# Mutations in an antibody Fv designed against a Sphingomonas DUF1963 protein

The starting design is an antibody Fv modelled against a DUF1963 domain-containing protein from Sphingomonas. Every structure and every effect on binding described here is computed, not measured.

Target: MTTEKTQGDAAAILKRIGLELPPTAKSEFAEQNSGQDDSARLVAVMPMGDWKALLARLPMPESDQAPFEAEANFHLGADKGQWTPGKAKGLETVQLPWHGGAESLNLGIAPAGQDEVRLFIYWYQL

Starting Fv: VH: EVQLQQSGTVLARPGASVKMSCEASGYTSTNYYIHWVKQRPGQGLEWIGAIYPGDGDTSYIQKFKGKAKLTAVTSTTSVYMELSSLTNEDSAVYYCTLERLLSAKDYWGQGTLVTVSA VL: EIVLTQSPVTLSVTPGDSVSLSCRASRDVSSFLHWFQQTSHESPRLLIKYATSLNSGIPSRFSGSGSGTDFTLSINSVETEDFGMYFCQQEYDESRTFGGGTKLEIK

The two are predicted to dock like this:
Amino acid sequence: MTTEKTQGDAAAILKRIGLELPPTAKSEFAEQNSGQDDSARLVAVMPMGDWKALLARLPMPESDQAPFEAEANFHLGADKGQWTPGKAKGLETVQLPWHGGAESLNLGIAPAGQDEVRLFIYWYQL
Amino acid sequence: EVQLQQSGTVLARPGASVKMSCEASGYTSTNYYIHWVKQRPGQGLEWIGAIYPGDGDTSYIQKFKGKAKLTAVTSTTSVYMELSSLTNEDSAVYYCTLERLLSAKDYWGQGTLVTVSA
Amino acid sequence: EIVLTQSPVTLSVTPGDSVSLSCRASRDVSSFLHWFQQTSHESPRLLIKYATSLNSGIPSRFSGSGSGTDFTLSINSVETEDFGMYFCQQEYDESRTFGGGTKLEIK
């Protein structure tokens, strides 16, 4: 697979994914790759309350569905450069089928201080 | 399913210290925060603080700084709360709780009753 | 500190009645307000989160409304298992204060 890595524009990535973050969210990292199948990674910090509001709008699995995995490598891949979900304390992860299953939207969420969370996004075309 | 198991009832005298435990089962990791809540008889609930068992990192509401001490044992799912310089105001049921960031589920221990009397 | 004032302090009803419990915050807490139920000899359980969202496994006779400073928990057709204490909690700030509670008792 041939890929081309570029430093990402967080707004462009979110628009491509079709995911709207609260205006209080601050991007810490953004990267996108173009090739046969596109992918993107994004890290953003936001207030806990804004995360909880966003969570309520996500198509999360039913509460009695398969258990969420707490392992970063399962959904988010290995740490590399500024992409470090493996160092995030309290990280919880989920894989969401996206745009009718044509894409995968993998999310990680961890506390980032007392009143904030850090959101990890790993999106890719299938 | 996650369950939180708390240690049993404690009877203590004023001025003493007590230590109680909370153990999570149904998880194989320590990658979560445990919160502690106080409930005096016939009264409401008060949040005390939280601990991350993985490294022992803690936070407390100002009222409980110096009163409560949260600790964890490395490589276990057990956390502890120690209450010091006990007074009658410390007589309460103390709960440990866990909330997952990606789910609506809220887990509570059965509570530990602390009674402080002369 | 954000103070939550619950009213009434006690509410006496007959099974089958519908009731509303009030929680008023001293400051705007947006929608970061939760409702807990505590029946005798048990730990509290979460009923409603974020003012309006019914927690998993909670009967649909429970509902929540409000935002900002005024919040309501409603119970449609109270059942005998519903008697007990009800607490609101705000998570807008670090204090995570709870209200003083409303006792729902049989008339």

Heavy- and light-chain residues carry the prefixes H: and L:, and target residues have none. Numbering is sequential along each chain.

CDR-H3 sits at the centre of the interface. H:Leu101 lies against Met48, Glu92 and Ile109 to Pro111, while H:Leu102 rests on a patch including Trp51, Met60 and Val94. Salt bridges join H:Glu99 and L:Glu91 to Lys52, H:Arg100 to Glu92, and H:Asp55 and H:Asp57 to Lys89. Each mutant is compared with its parent, the best design so far.

## H:N31K + H:L101R

This mutant is predicted to bind worse. In the parent, H:Asn31 hydrogen-bonds to the backbone of Gly90 and Leu91, and H:Leu101 occupies a largely nonpolar site. A charge there may be costly, but the mutant cannot be placed reliably, so its contacts are unknown. The parent stays.

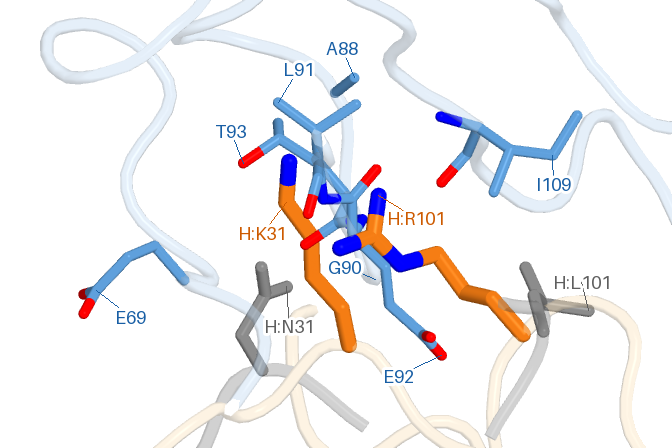
H:L101R and H:N31K, overlaid on the parent's pose near Gly90, Glu92 and Ile109, with old side chains gray, new ones orange and target residues blue. Each close-up shows one of several predicted models, with close polar atoms joined by dashes; a bond that most other predictions lack is treated as absent in the text.

## H:Y52A + H:K105A

Predicted affinity is lower. The alanines remove the H:Tyr52 ring that lies against Lys89 and the H:Lys105 side chain that grazes Asp64. Lost packing is a plausible cause, though the mutant's position is uncertain. Neither mutation is kept.

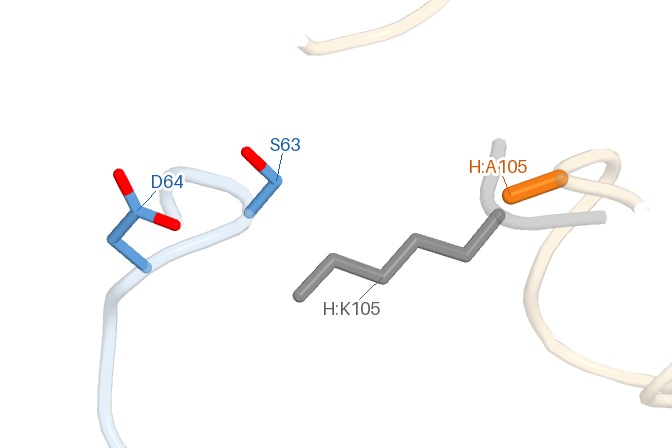
H:K105A, overlaid on the parent's pose beside Ser63 and Asp64.

## H:R100K + H:L102G + H:A104L

The mutant is predicted to bind better and becomes the parent. The pose shifts. H:Lys100 lacks the arginine's salt bridge to Glu92, and its backbone hydrogen-bonds to Lys52. H:Gly102 gives up the leucine's extensive packing, while H:Leu104 reaches Lys52, Leu55 and Ala56, where alanine made no stable contact. H:Tyr33 moves to Met48 and H:Tyr52 to Pro111. The new hydrophobic contact with the helix may offset the losses, but the mutations' effects cannot be separated.

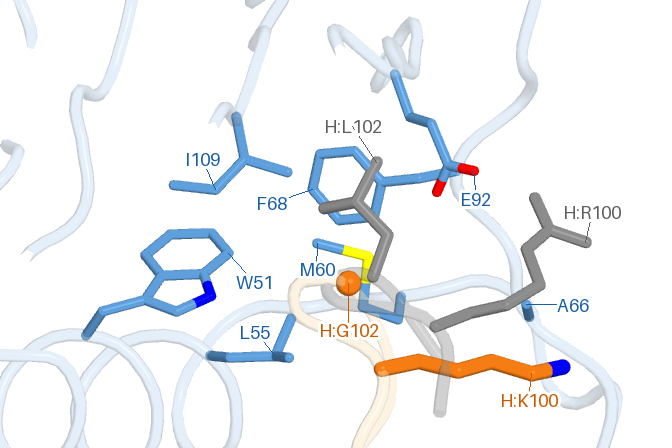
H:L102G and H:R100K, with Trp51, Leu55, Phe68 and Glu92.

## L:F32L

This mutation is expected to help and is carried forward. Phenylalanine contacts Gly49 and Asp50, whereas leucine keeps only Gly49. No gained contact explains the result, though a smaller side chain may fit more easily against this helix.

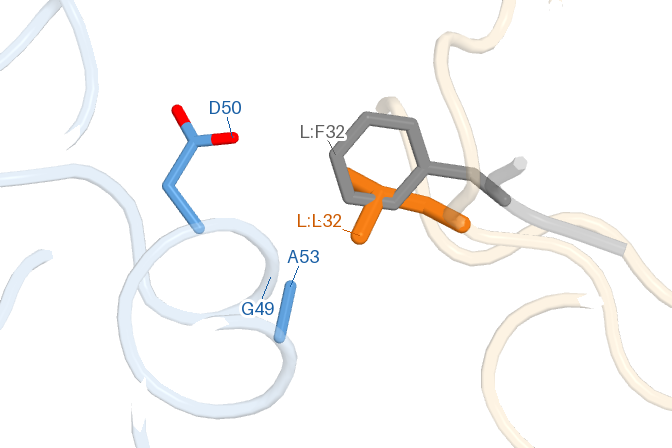
L:F32L beside Gly49, Asp50 and Ala53.

## H:L101V + L:Y50F + L:L54F

Predicted affinity is much lower, and the parent is retained. H:Leu101 now nestles among Met48, Ile109, Ala110, Pro111 and Val117, a pocket that the shorter valine may underfill. L:Tyr50, which lies against Lys52 and Ala53, loses its hydroxyl, and L:Leu54 has no lasting target contact. With no dependable model of the mutant complex, the cause remains open.

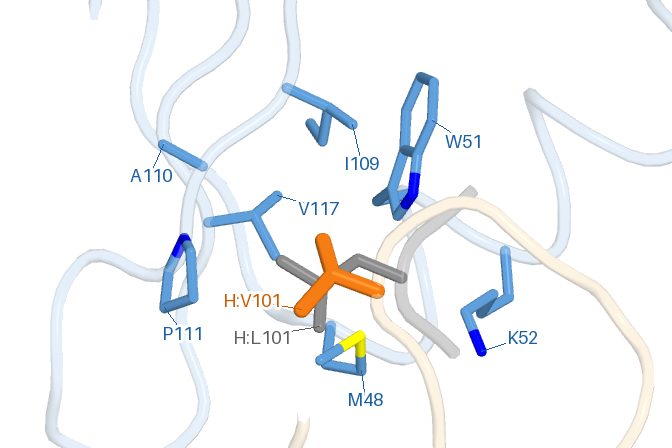
H:L101V among Met48, Ile109, Pro111 and Val117.

## H:N31D + H:L101A + H:K105R

This combination is predicted to bind far more weakly and is dropped. Alanine removes most of the pocket-filling side chain, and aspartate puts a negative charge where H:Asn31 touches Glu92. H:Lys105 only brushes Ser63 to Gln65. Both a cavity and repulsion are plausible, but the mutant's pose is too uncertain to confirm either.

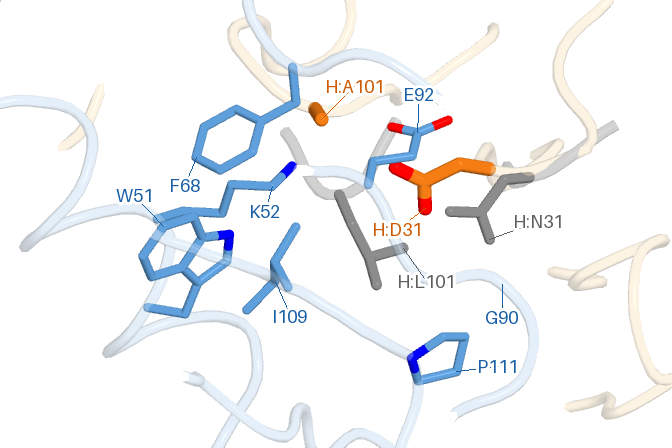
H:L101A and H:N31D, overlaid on the parent's pose near Gly90, Glu92, Ile109 and Pro111.

## H:N31K + H:K105H

The pair is expected to hurt, so the parent stands. H:Lys31 contacts Ala70 in place of Gly90 and Glu92, and H:His105 makes no stable contact. H:Ser29 loses a hydrogen bond to Glu92, while H:Tyr33 and H:Tyr52 return to their starting partners. This rearrangement may undo part of the earlier gain.

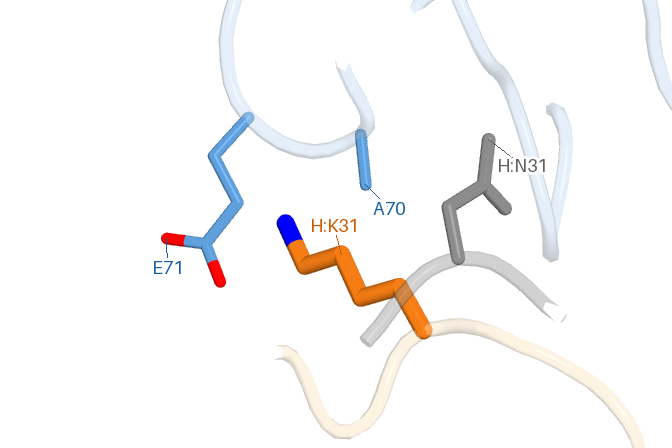
H:N31K near Ala70 and Glu71, with the parent overlaid on the mutant's pose.

## H:K100R + H:D106I

Predicted affinity is higher, and both mutations are kept. The restored H:Arg100 retains the backbone hydrogen bond to Lys52, adds a salt bridge to Glu92 and hydrogen-bonds to the Phe68 backbone. Its guanidinium group suits several acceptors at once, which probably contributes. The H:Gly102 backbone also bonds to Glu92. Neither residue at H:106 contacts the target steadily, although an indirect effect is possible.

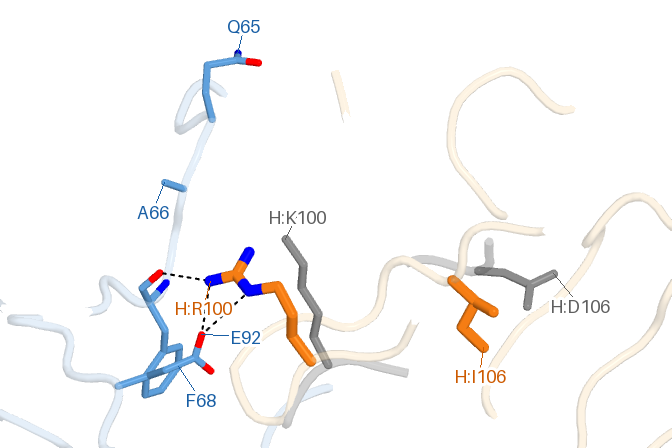
H:K100R and H:D106I, with Ala66, Phe68 and Glu92.

## H:G102L + H:L104I + L:E94I

Predicted binding is essentially unchanged, and the parent remains. H:Leu102 regains packing with Trp51, Glu92 to Val94 and Ile109, and L:Ile94 contacts Met48 and Asp115. However, H:Ile104 reaches Leu55 but not Ala56, and H:Arg100 loses its bond to Phe68. Gains and losses may cancel.

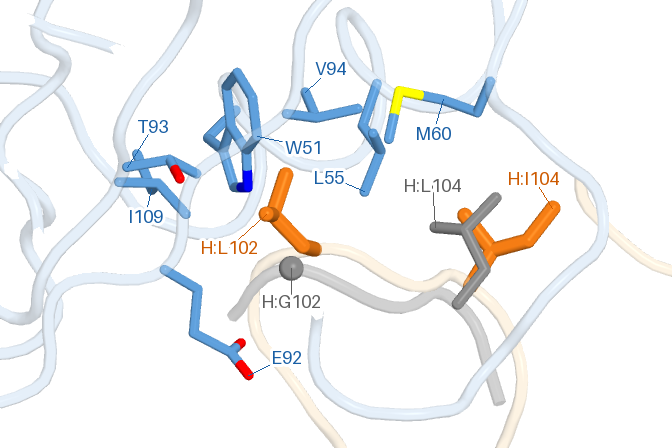
H:G102L and H:L104I, with Trp51, Leu55, Val94 and Ile109.

## H:P53V + L:D93E + L:S95A

The mutant is predicted to bind more tightly and takes over as parent. The replaced residues make no stable target contact, and among the new ones only L:Glu93 grazes Asp115. The benefit therefore looks indirect: L:Glu91 regains its salt bridge to Lys52, L:Leu32 reaches Lys52, and L:Tyr92 settles against Gly49. Which mutation is responsible is unknown.

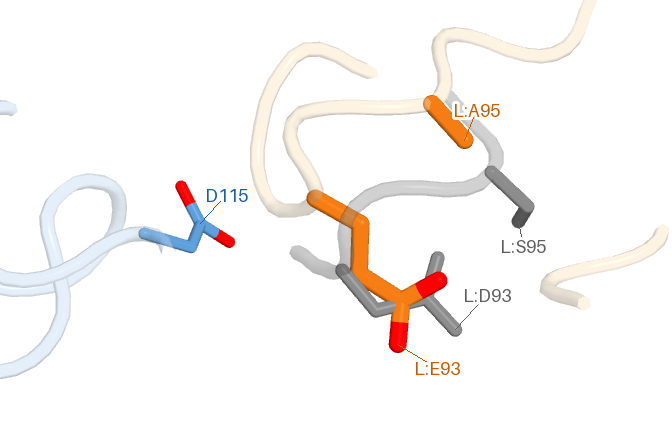
L:D93E and L:S95A near Asp115.

## L:Y50N

The mutant is predicted to bind worse and is set aside. L:Tyr50 touches Lys52 only lightly in this parent, and asparagine makes no stable contact. The salt bridge from L:Glu91 to Lys52 disappears, suggesting that the ring helps hold that pair together. New backbone hydrogen bonds at Gly49 and Leu91 apparently do not compensate.

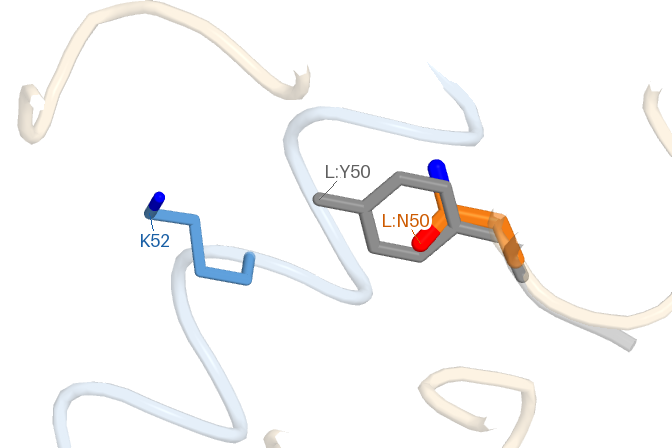
L:Y50N beside Lys52.

## H:G102D

Predicted affinity is far lower, so glycine stays. Aspartate contacts Phe68 but places its carboxylate close to Glu92, which accepts a backbone hydrogen bond from the parent's glycine. H:Arg100 loses its links to Glu92 and Phe68, and H:Tyr27 its hydrogen bond to Glu92. Since leucine is tolerated here in combination, charge is a likelier cause than size.

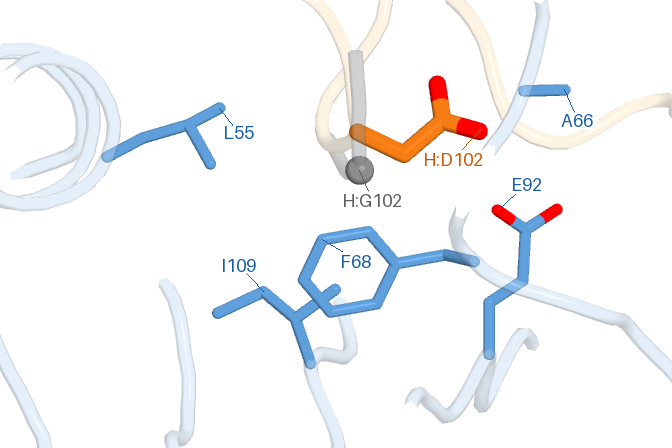
H:G102D with Phe68, Glu92 and Ile109.

## L:L32W

This mutation is expected to hurt badly and is not kept. Tryptophan adds a hydrogen bond to the Gly49 backbone but loses leucine's contact with Lys52. L:Tyr92 leaves Gly49, and H:Gly102 loses its bond to Glu92. As leucine is also favored over phenylalanine, a bulky ring probably crowds this site.

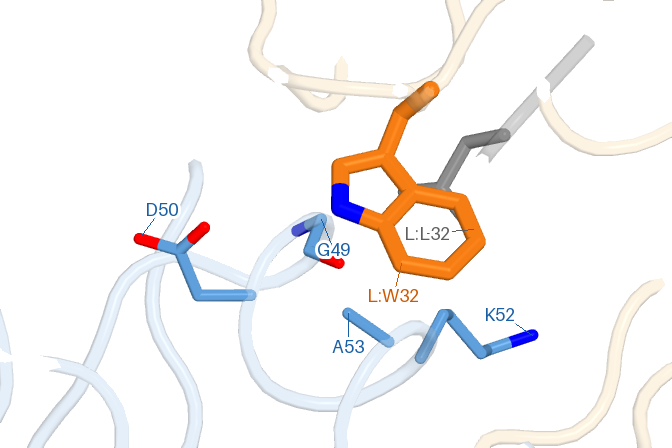
L:L32W beside Gly49, Asp50 and Lys52.

## H:Y52N + H:L101Y

The double mutant is predicted to bind much more weakly, leaving the parent in place. H:Asn52 loses the tyrosine's contact with Pro111. H:Tyr101 keeps the backbone bond to Trp51 and most of leucine's partners, except Ala110. Lost packing on Pro111, a poor fit of the larger polar ring in the pocket, or both could be responsible.

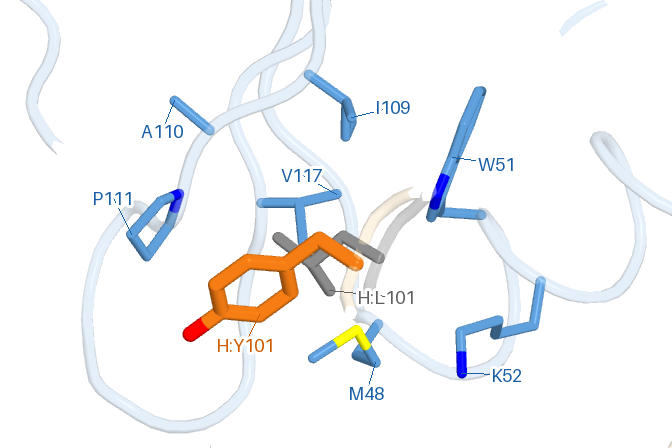
H:L101Y among Met48, Trp51, Ile109, Pro111 and Val117.

## H:S103Q + H:L104E + L:E94P

Predicted affinity is lower, and the mutations are discarded. H:Gln103 keeps the contact with Ala66 and adds a backbone hydrogen bond to Lys52. L:Pro94 removes a like charge near Asp115 and rests against it. H:Glu104, however, keeps Ala56 but loses Leu55, and H:Lys105 leaves Asp64. A carboxylate on the helix's nonpolar face may outweigh the gains.

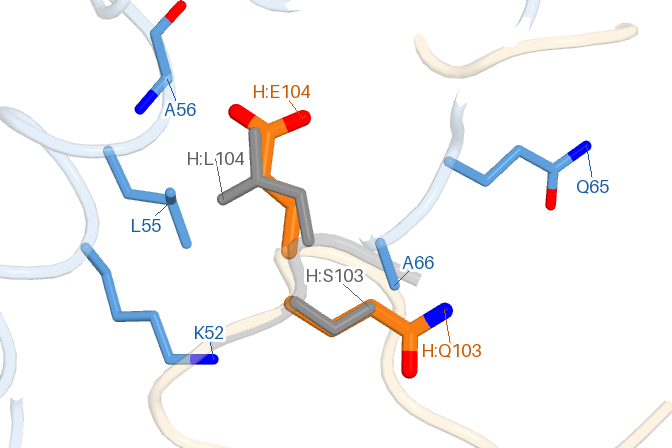
H:S103Q and H:L104E, with Lys52, Leu55, Ala56 and Ala66.

## The final design and what the target favors

The best design carries H:P53V + H:L102G + H:A104L + H:D106I + L:F32L + L:D93E + L:S95A. It is predicted to bind far better than the starting Fv, with a confidently modelled interface.

Final Fv: VH: EVQLQQSGTVLARPGASVKMSCEASGYTSTNYYIHWVKQRPGQGLEWIGAIYVGDGDTSYIQKFKGKAKLTAVTSTTSVYMELSSLTNEDSAVYYCTLERLGSLKIYWGQGTLVTVSA VL: EIVLTQSPVTLSVTPGDSVSLSCRASRDVSSLLHWFQQTSHESPRLLIKYATSLNSGIPSRFSGSGSGTDFTLSINSVETEDFGMYFCQQEYEEARTFGGGTKLEIK

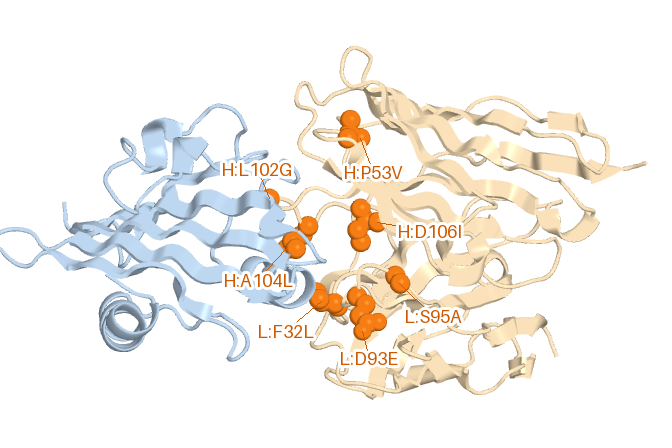
The final complex, with the target pale blue, the Fv pale orange and side chains that differ from the start as orange spheres.

The predictions favor an interface built around CDR-H3. Leucine at H:101 fills the pocket between Met48, Ile109, Pro111 and Val117. Every mutant replacing it has lower predicted affinity, although each carries other mutations. A nonpolar side chain at H:104 suits Leu55 and Ala56, and arginine at H:100 links Glu92 to the Phe68 backbone. Glycine suits H:102, with leucine tolerated in combination.

Around this core, the models favor H:Glu99 and L:Glu91 paired with Lys52, tyrosines at H:52 and L:50, and leucine at L:32 against Gly49. They most clearly disfavor an acid at H:102 beside Glu92, a bulky ring at L:32 and asparagine at L:50. Less directly, they argue against charge at H:31, H:101 or H:104.